# Nanobody substitutions against a bacterial L7Ae-family domain

The target, a bacterial protein with a ribosomal protein L7Ae/L30e/S12e/Gadd45 domain, poses a mixed chemical problem. Its site combines a β-strand, hydrophobic helix surfaces and charged side chains, so a binder must cover greasy patches without leaving buried polar groups unpaired. All structures and binding effects here are computed estimates, not measurements.

Target: MDDIIRLAYKAGKLSIGRTQVMKSINRSKLIIMTYDFSSKEKFVKMFKKLGKSFLIIKKSKFQLGEVLNRDEVGIISINDENFFKLLKRRLEDDMVGCWAGSELSWDSKQ

Starting nanobody: QVKLQESGGGLVQPGESLTLSCAVSVRGFSRYEYGWYRQAPGKQREMVASINSDGSTEYLDSVKGRFTVSRDNTKNTVKLQMNSLKPEDTAIYYCNAGVRNGGVVLMYWGQGTQVTVSS

Predicted complex (target, then binder):
Amino acid sequence: MDDIIRLAYKAGKLSIGRTQVMKSINRSKLIIMTYDFSSKEKFVKMFKKLGKSFLIIKKSKFQLGEVLNRDEVGIISINDENFFKLLKRRLEDDMVGCWAGSELSWDSKQ
Amino acid sequence: QVKLQESGGGLVQPGESLTLSCAVSVRGFSRYEYGWYRQAPGKQREMVASINSDGSTEYLDSVKGRFTVSRDNTKNTVKLQMNSLKPEDTAIYYCNAGVRNGGVVLMYWGQGTQVTVSS
Repeated sequence: MDDIIRLAYKAGKLSIGRTQVMKSINRSKLIIMTYDFSSKEKFVKMFKKLGKSFLIIKKSKFQLGEVLNRDEVGIISINDENFFKLLKRRLEDDMVGCWAGSELSWDSKQ
Repeated sequence: QVKLQESGGGLVQPGESLTLSCAVSVRGFSRYEYGWYRQAPGKQREMVASINSDGSTEYLDSVKGRFTVSRDNTKNTVKLQMNSLKPEDTAIYYCNAGVRNGGVVLMYWGQGTQVTVSS
């Protein structure tokens, strides 16, 4: 995942931080938030109403900042369909793995 | 993967009713949240109605009391009953499936069906 995020950043296809993400929301394909991003629940509710895919990662704001060679970063947006497709495929493979196990025990808790 | 196919759109007069239907091809249909979104020309796509796996529903304020979303876990279908249609309801209506696994929410879309309410 970090590799795709870095490539999207180098390609100018990443919005970084709350202000940029909200400015680019119409172009956004996938929003990524850290587990310690403040107001996650409010943003999740808004992204659902807009029909945006999103991901909450196990990285802290500090750890995501390190991926991007920046200070703390709590939220980013992938604004490119091709980078989104690459990430989506990896996320779906993980969900299919959980789905295969969850066909026996799918976790529908959110 | 997840495949969604809408039907039931059309041209109607104000005050008339339409029923939209969404045929869903997916493993584990009952575990998804489904919804209907609409997009008018030049406007942002907006959620119209959603129905969770437990049957709980949510509606856009302007359609409350007129629109009803339902799901049939036996037939793998999602429906939107639209009553008392108004010209401002004119839009492309999209069926949506949302899947959540922990902190991941992915949205899947149908191709849309046009609803036109004559002015």

Residues are numbered sequentially along each chain, not by an antibody scheme. Each mutant derives from, and is compared with, the best design so far, called the incumbent.

## 1. R31L+G103L+V105P

Binder R31, in CDR1, rests on target W99, while CDR3 residues G103 and V105 pair backbones with target I56 and F54. The complex bearing R31L+G103L+V105P is likely far looser than the incumbent's. No reliable pose emerges. Proline lacks the amide hydrogen used in strand pairing, a plausible cause, although the substitutions are not separated.

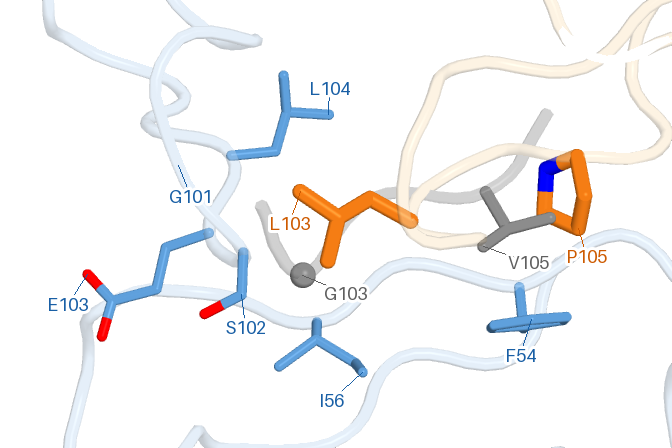
G103L and V105P near target F54 and I56, with old side chains gray, new ones orange and target residues blue. The close-ups each come from a single predicted structure, whose polar contacts are dashed; the text counts only contacts that most of the models share.

## 2. R27I

Binder R27, in CDR1, also lies against target W99. Adding R27I should make binding no different. Isoleucine finds no stable partner, suggesting that the arginine contact is dispensable.

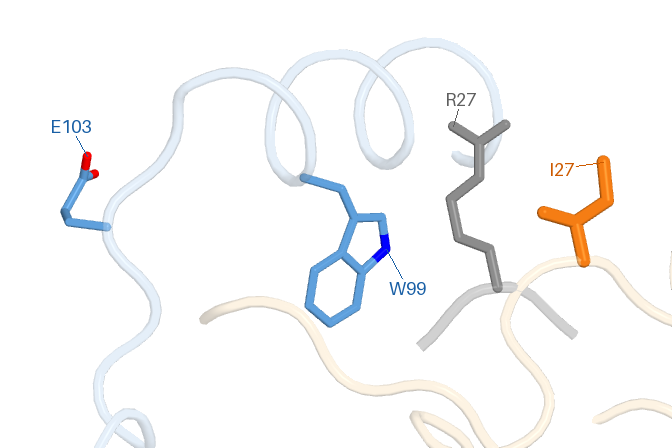
R27I near target W99 and E103.

## 3. G103Y

Binder G103 meets target I56 through its backbone alone. With G103Y, the binder likely ranks alongside the incumbent. Tyrosine preserves that bond and packs against target I56 and L104, but binder V104 loses target L91, so gain and loss may cancel.

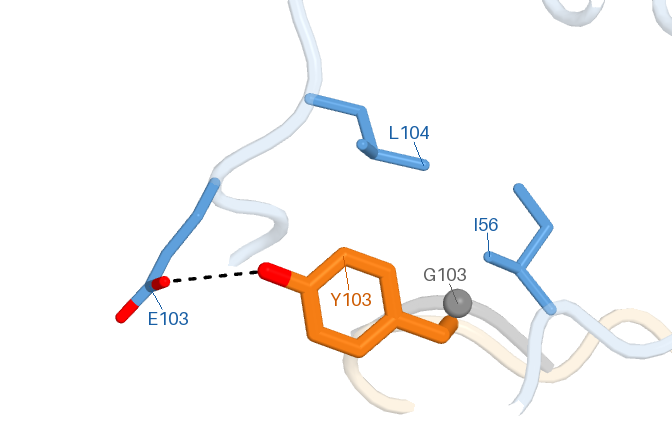
G103Y near target I56, E103 and L104.

## 4. R31Y

Binder R31 leans on the ring of target W99. Carrying R31Y, the binder is predicted to bind like the incumbent. Tyrosine keeps this contact and reaches target L104, apparently an even exchange. The starting design remains the incumbent.

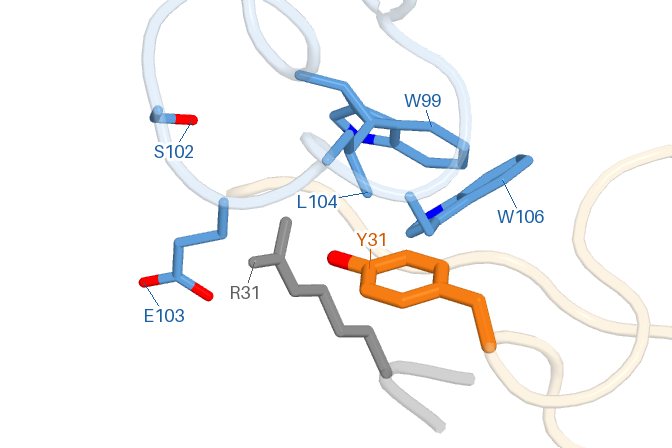
R31Y near target W99, L104 and W106.

## 5. Y108K

Binder Y108, in CDR3, packs against target K88 and E92 and hydrogen-bonds to the latter. With Y108K installed, the nanobody is expected to prove an inferior binder. Its pose is uncertain. Lysine could in principle pair with the glutamate, but it lacks the phenol group and may be repelled by target K88.

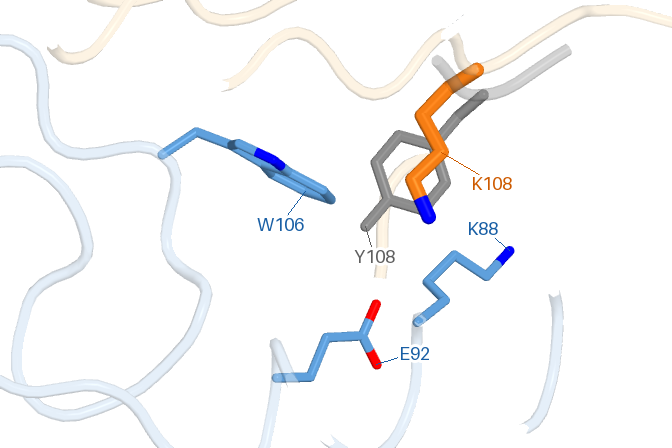
Y108K near target K88 and E92.

## 6. G103Y+V104I+V105F

Binder G103 and V105 pair with the target strand, and V104 between them contacts target L55, L91 and M95. The complex bearing G103Y+V104I+V105F is likely tighter than the incumbent's, and all three substitutions are carried forward.

The backbone bonds persist. Binder Y103 packs on target I56, I104 keeps valine's partners, and F105 spans target F54 and K48. Binder M107 gains target K52, while binder E58 loses its salt bridge to target K48. Since G103Y alone appears neutral, the benefit probably requires fuller packing at 104, 105 or both.

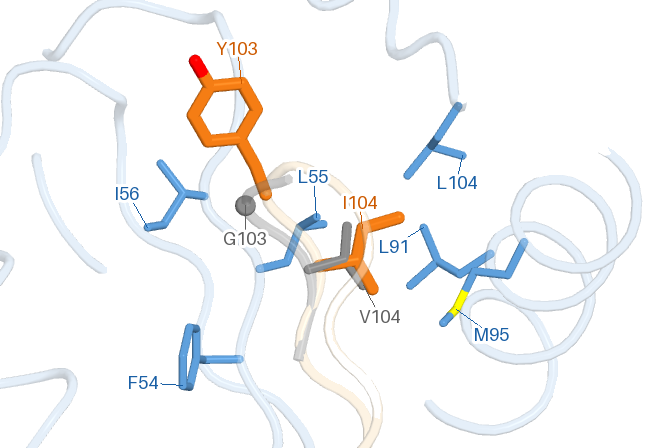
V104I and G103Y near target L55, I56, L91 and M95.

## 7. Y103L+F105R+L106F

In CDR3, Y103 contacts target I56, F105 contacts target K48 and F54, and L106 contacts target K88 and L91. Adding Y103L+F105R+L106F should make binding much weaker. Yet strand pairing survives, and binder F106 additionally reaches target L30 and F84. Arginine beside target K48, or crowding by phenylalanine, could be responsible, but the contacts do not settle it.

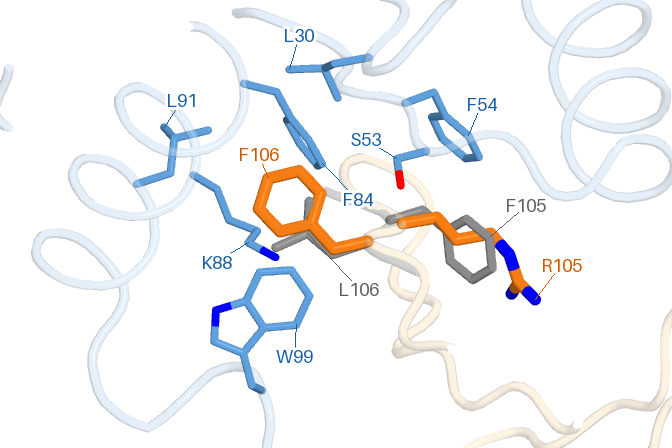
L106F and F105R near target L30, F54, F84, K88 and L91.

## 8. F105I

The ring of binder F105 lies against target F54 and K48. With F105I, the binder likely ranks below the incumbent. Isoleucine holds target F54 but not K48, and binder M107 loses target K52. The salt bridge from binder E58 to target K48 returns without compensating, suggesting that the ring's broader coverage matters more.

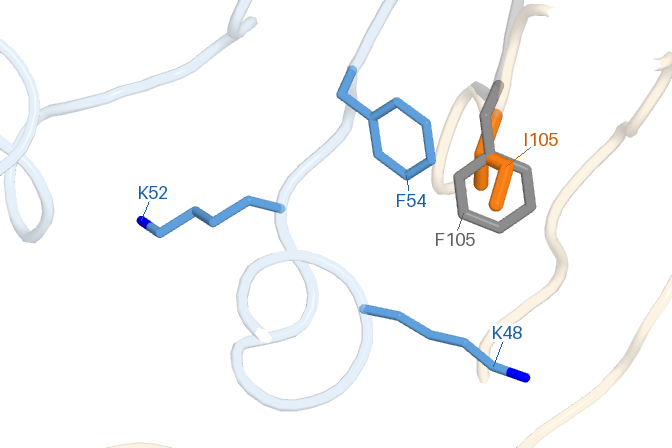
F105I near target K48, K52 and F54.

## 9. M107T

Binder M107, in CDR3, touches target K48, G51 and K52, and its backbone bonds to target S53. Carrying M107T, the binder is predicted to bind far better than the incumbent, which it replaces.

Threonine retains the backbone bond and adds hydrogen bonds to target S53 and the backbone of target G51. Binder framework residue Y37 gains bonds to the backbone of target K49 and G51, and packs on target L50. Binder R31 loses target W99, and binder M47 its backbone bond to target K49. A short hydroxyl-bearing side chain probably satisfies this polar loop while letting the framework settle against it.

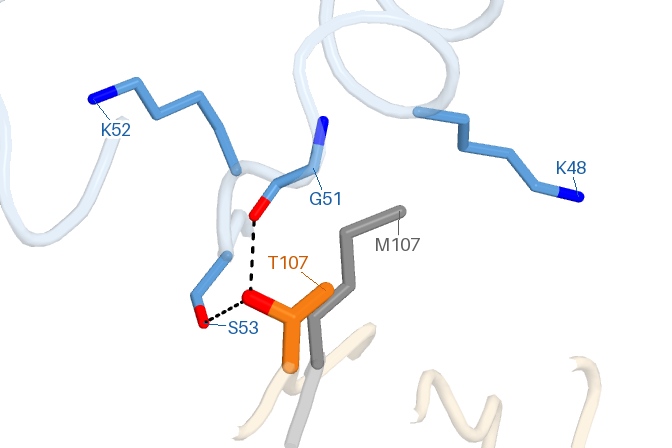
M107T near target K48, G51, K52 and S53.

## 10. I104R

Binder I104 sits among target L55, L91 and M95. With I104R installed, the nanobody is expected to prove a greatly inferior binder. Arginine keeps both leucines but loses the methionine, and probably pays heavily for bringing charge into a hydrophobic pocket.

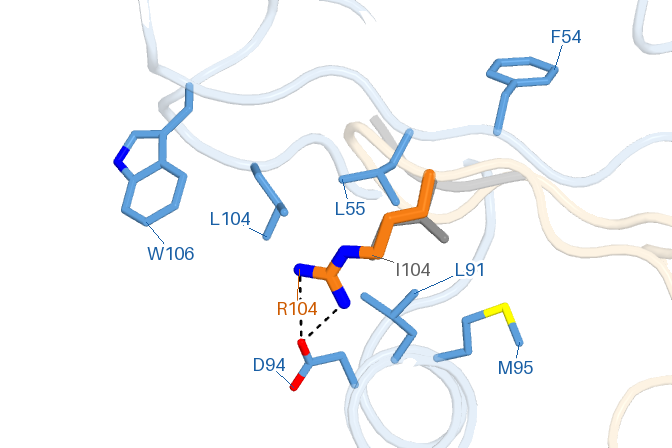
I104R near target L55, L91 and M95.

## 11. E33D

Binder E33, in CDR1, forms a salt bridge with target K48. The complex bearing E33D is likely no different in strength from the incumbent's. The bridge persists, presumably because the flexible lysine accommodates a shorter acid. Glutamate is retained.

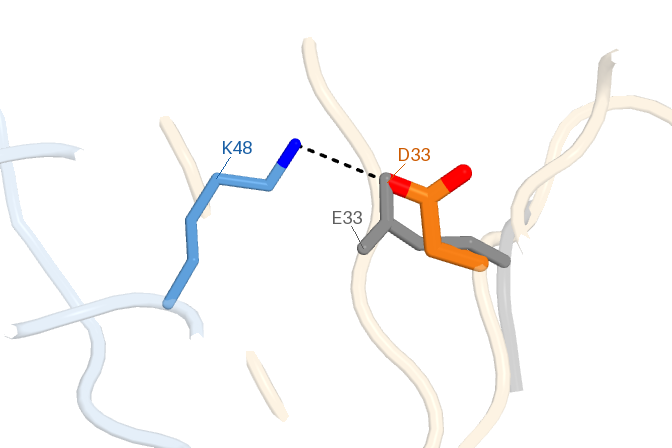
E33D beside target K48.

## 12. Y103I+F105Y+Y108G

Binder Y103 now contacts target I56, W99 and L104, F105 contacts target K48, F54 and W106, and Y108 engages target K88 and E92. Adding Y103I+F105Y+Y108G should make binding much weaker. No dependable pose results. Removing the tyrosine at 108 is a candidate cause, consistent with Y108K, but the other substitutions may contribute.

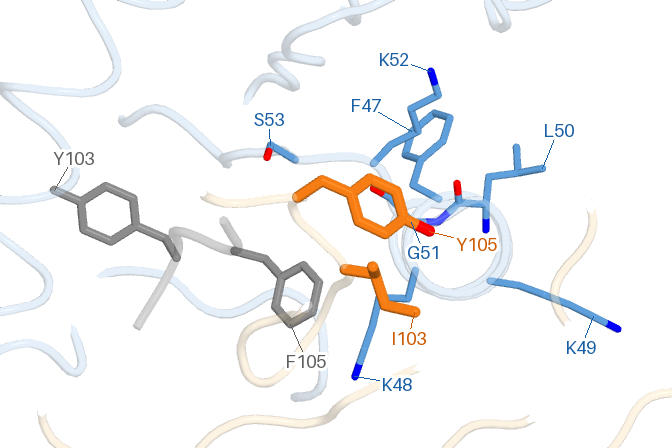
Y103I and F105Y, laid onto the earlier design's pose, near target K48, G51 and S53.

## 13. N101G

Binder N101, in CDR3, packs against target M95. With N101G, the binder likely ranks above the incumbent, and the substitution is kept. Glycine only grazes target M95, C98, W99 and E103. However, binder R31 and V99 now pack on target W99, and the backbone of binder R100 bonds to it. Glycine's small size and flexibility may let the loop fit around the tryptophan.

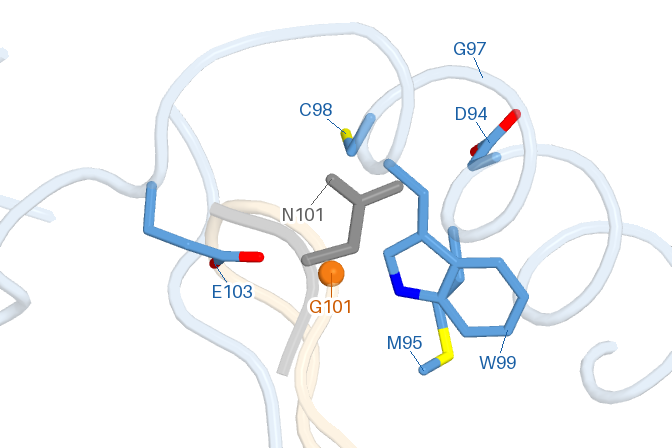
N101G near target M95, C98, W99 and E103.

## 14. I104L

Binder I104 here contacts target L91 and M95. Carrying I104L, the binder is predicted to bind worse than the incumbent. Leucine adds target L55, but its neighbors shift: binder L106 trades target L91 for K88, binder V99 loses target M95, and binder R100 loses its bond to target W99. Shape therefore seems to matter as well as hydrophobicity, perhaps because β-branching favors an extended strand.

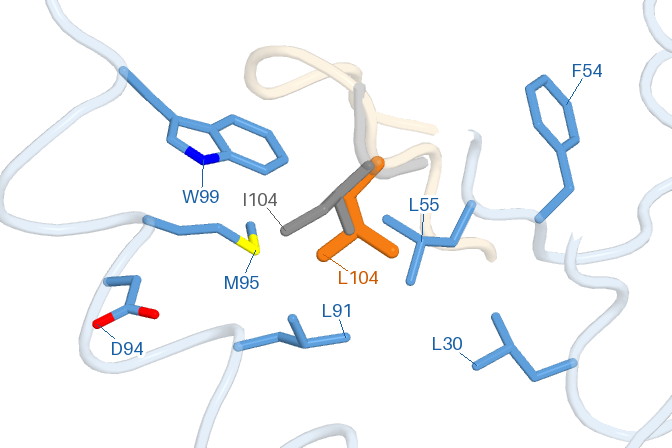
I104L near target L55, L91, M95 and W99.

## 15. Y108F

Binder Y108 rests on target K88 and hydrogen-bonds to target E92. With Y108F installed, the nanobody is expected to prove a greatly inferior binder. Phenylalanine makes no lasting contact, and binder R31, V99 and R100 lose interactions around target M95 and W99. Only the hydroxyl is removed, so its bond to the glutamate probably anchors the ring and steadies the loop.

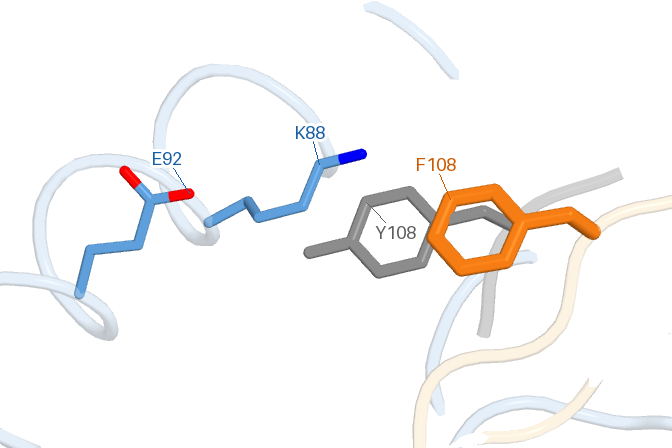
Y108F near target K88 and E92.

## 16. Y32F+R100H+I104L

Binder Y32, in CDR1, brushes target W99, and I104 contacts target L91 and M95. Binder R100 engages target W99 and W106 and forms a salt bridge with target E103. The complex bearing Y32F+R100H+I104L is likely far looser than the incumbent's.

Binder F32 has no consistent partner, L104 again adds target L55, and H100 abandons arginine's contacts for a hydrogen bond to target K48. Binder E58 loses a salt bridge to target K49, and binder V99 loses target W99. The predicted penalty exceeds that of I104L alone, implicating Y32F, R100H or both.

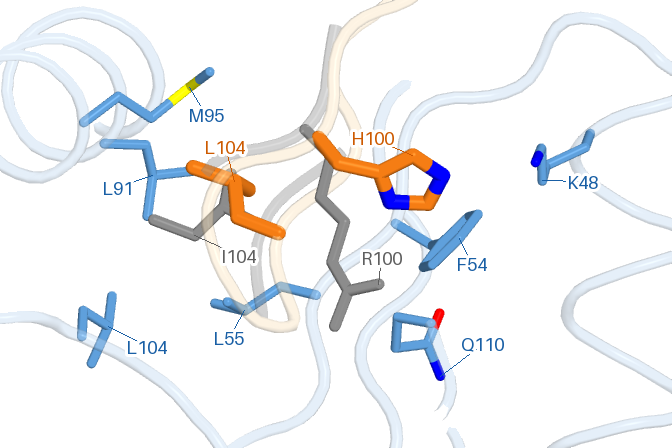
I104L and R100H near target K48, L55, L91 and M95.

## What the target wants

The best design is mutant 13, carrying N101G+G103Y+V104I+V105F+M107T. It is predicted to bind far better than the start, with a confidently modelled interface.

Final nanobody: QVKLQESGGGLVQPGESLTLSCAVSVRGFSRYEYGWYRQAPGKQREMVASINSDGSTEYLDSVKGRFTVSRDNTKNTVKLQMNSLKPEDTAIYYCNAGVRGGYIFLTYWGQGTQVTVSS

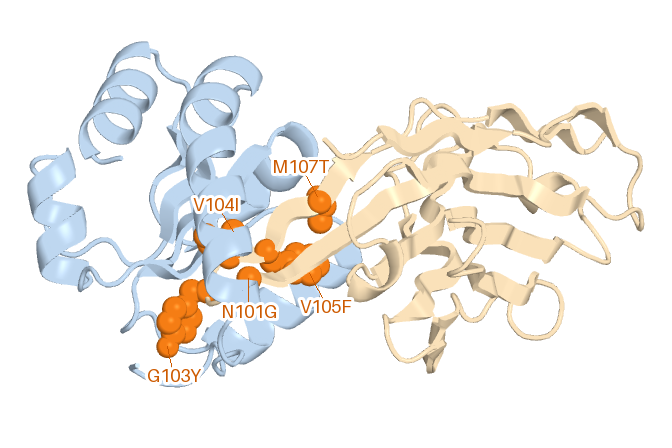
The final complex, with the target pale blue, the binder pale orange and side chains that differ from the start as orange spheres.

The predictions favor a CDR3 that pairs its backbone with target F54 and I56 through binder positions 105 and 103. Along this strand they favor isoleucine at 104 against target L91 and M95, and phenylalanine at 105 across target F54 and K48. Precisely placed hydroxyls complete the interface: binder T107 for target G51 and S53, Y108 for target E92, and framework Y37 for the nearby target backbone. Glycine at binder 101 appears to help its neighbors, including R100, engage target W99.

The CDR1 substitutions tested singly at 27, 31 and 33 make little predicted difference. The predictions disfavor arginine or leucine at binder 104, isoleucine in place of the ring at 105, and loss of the tyrosine hydroxyl at 108. Proline within the paired strand is also suspect, though tested only in combination.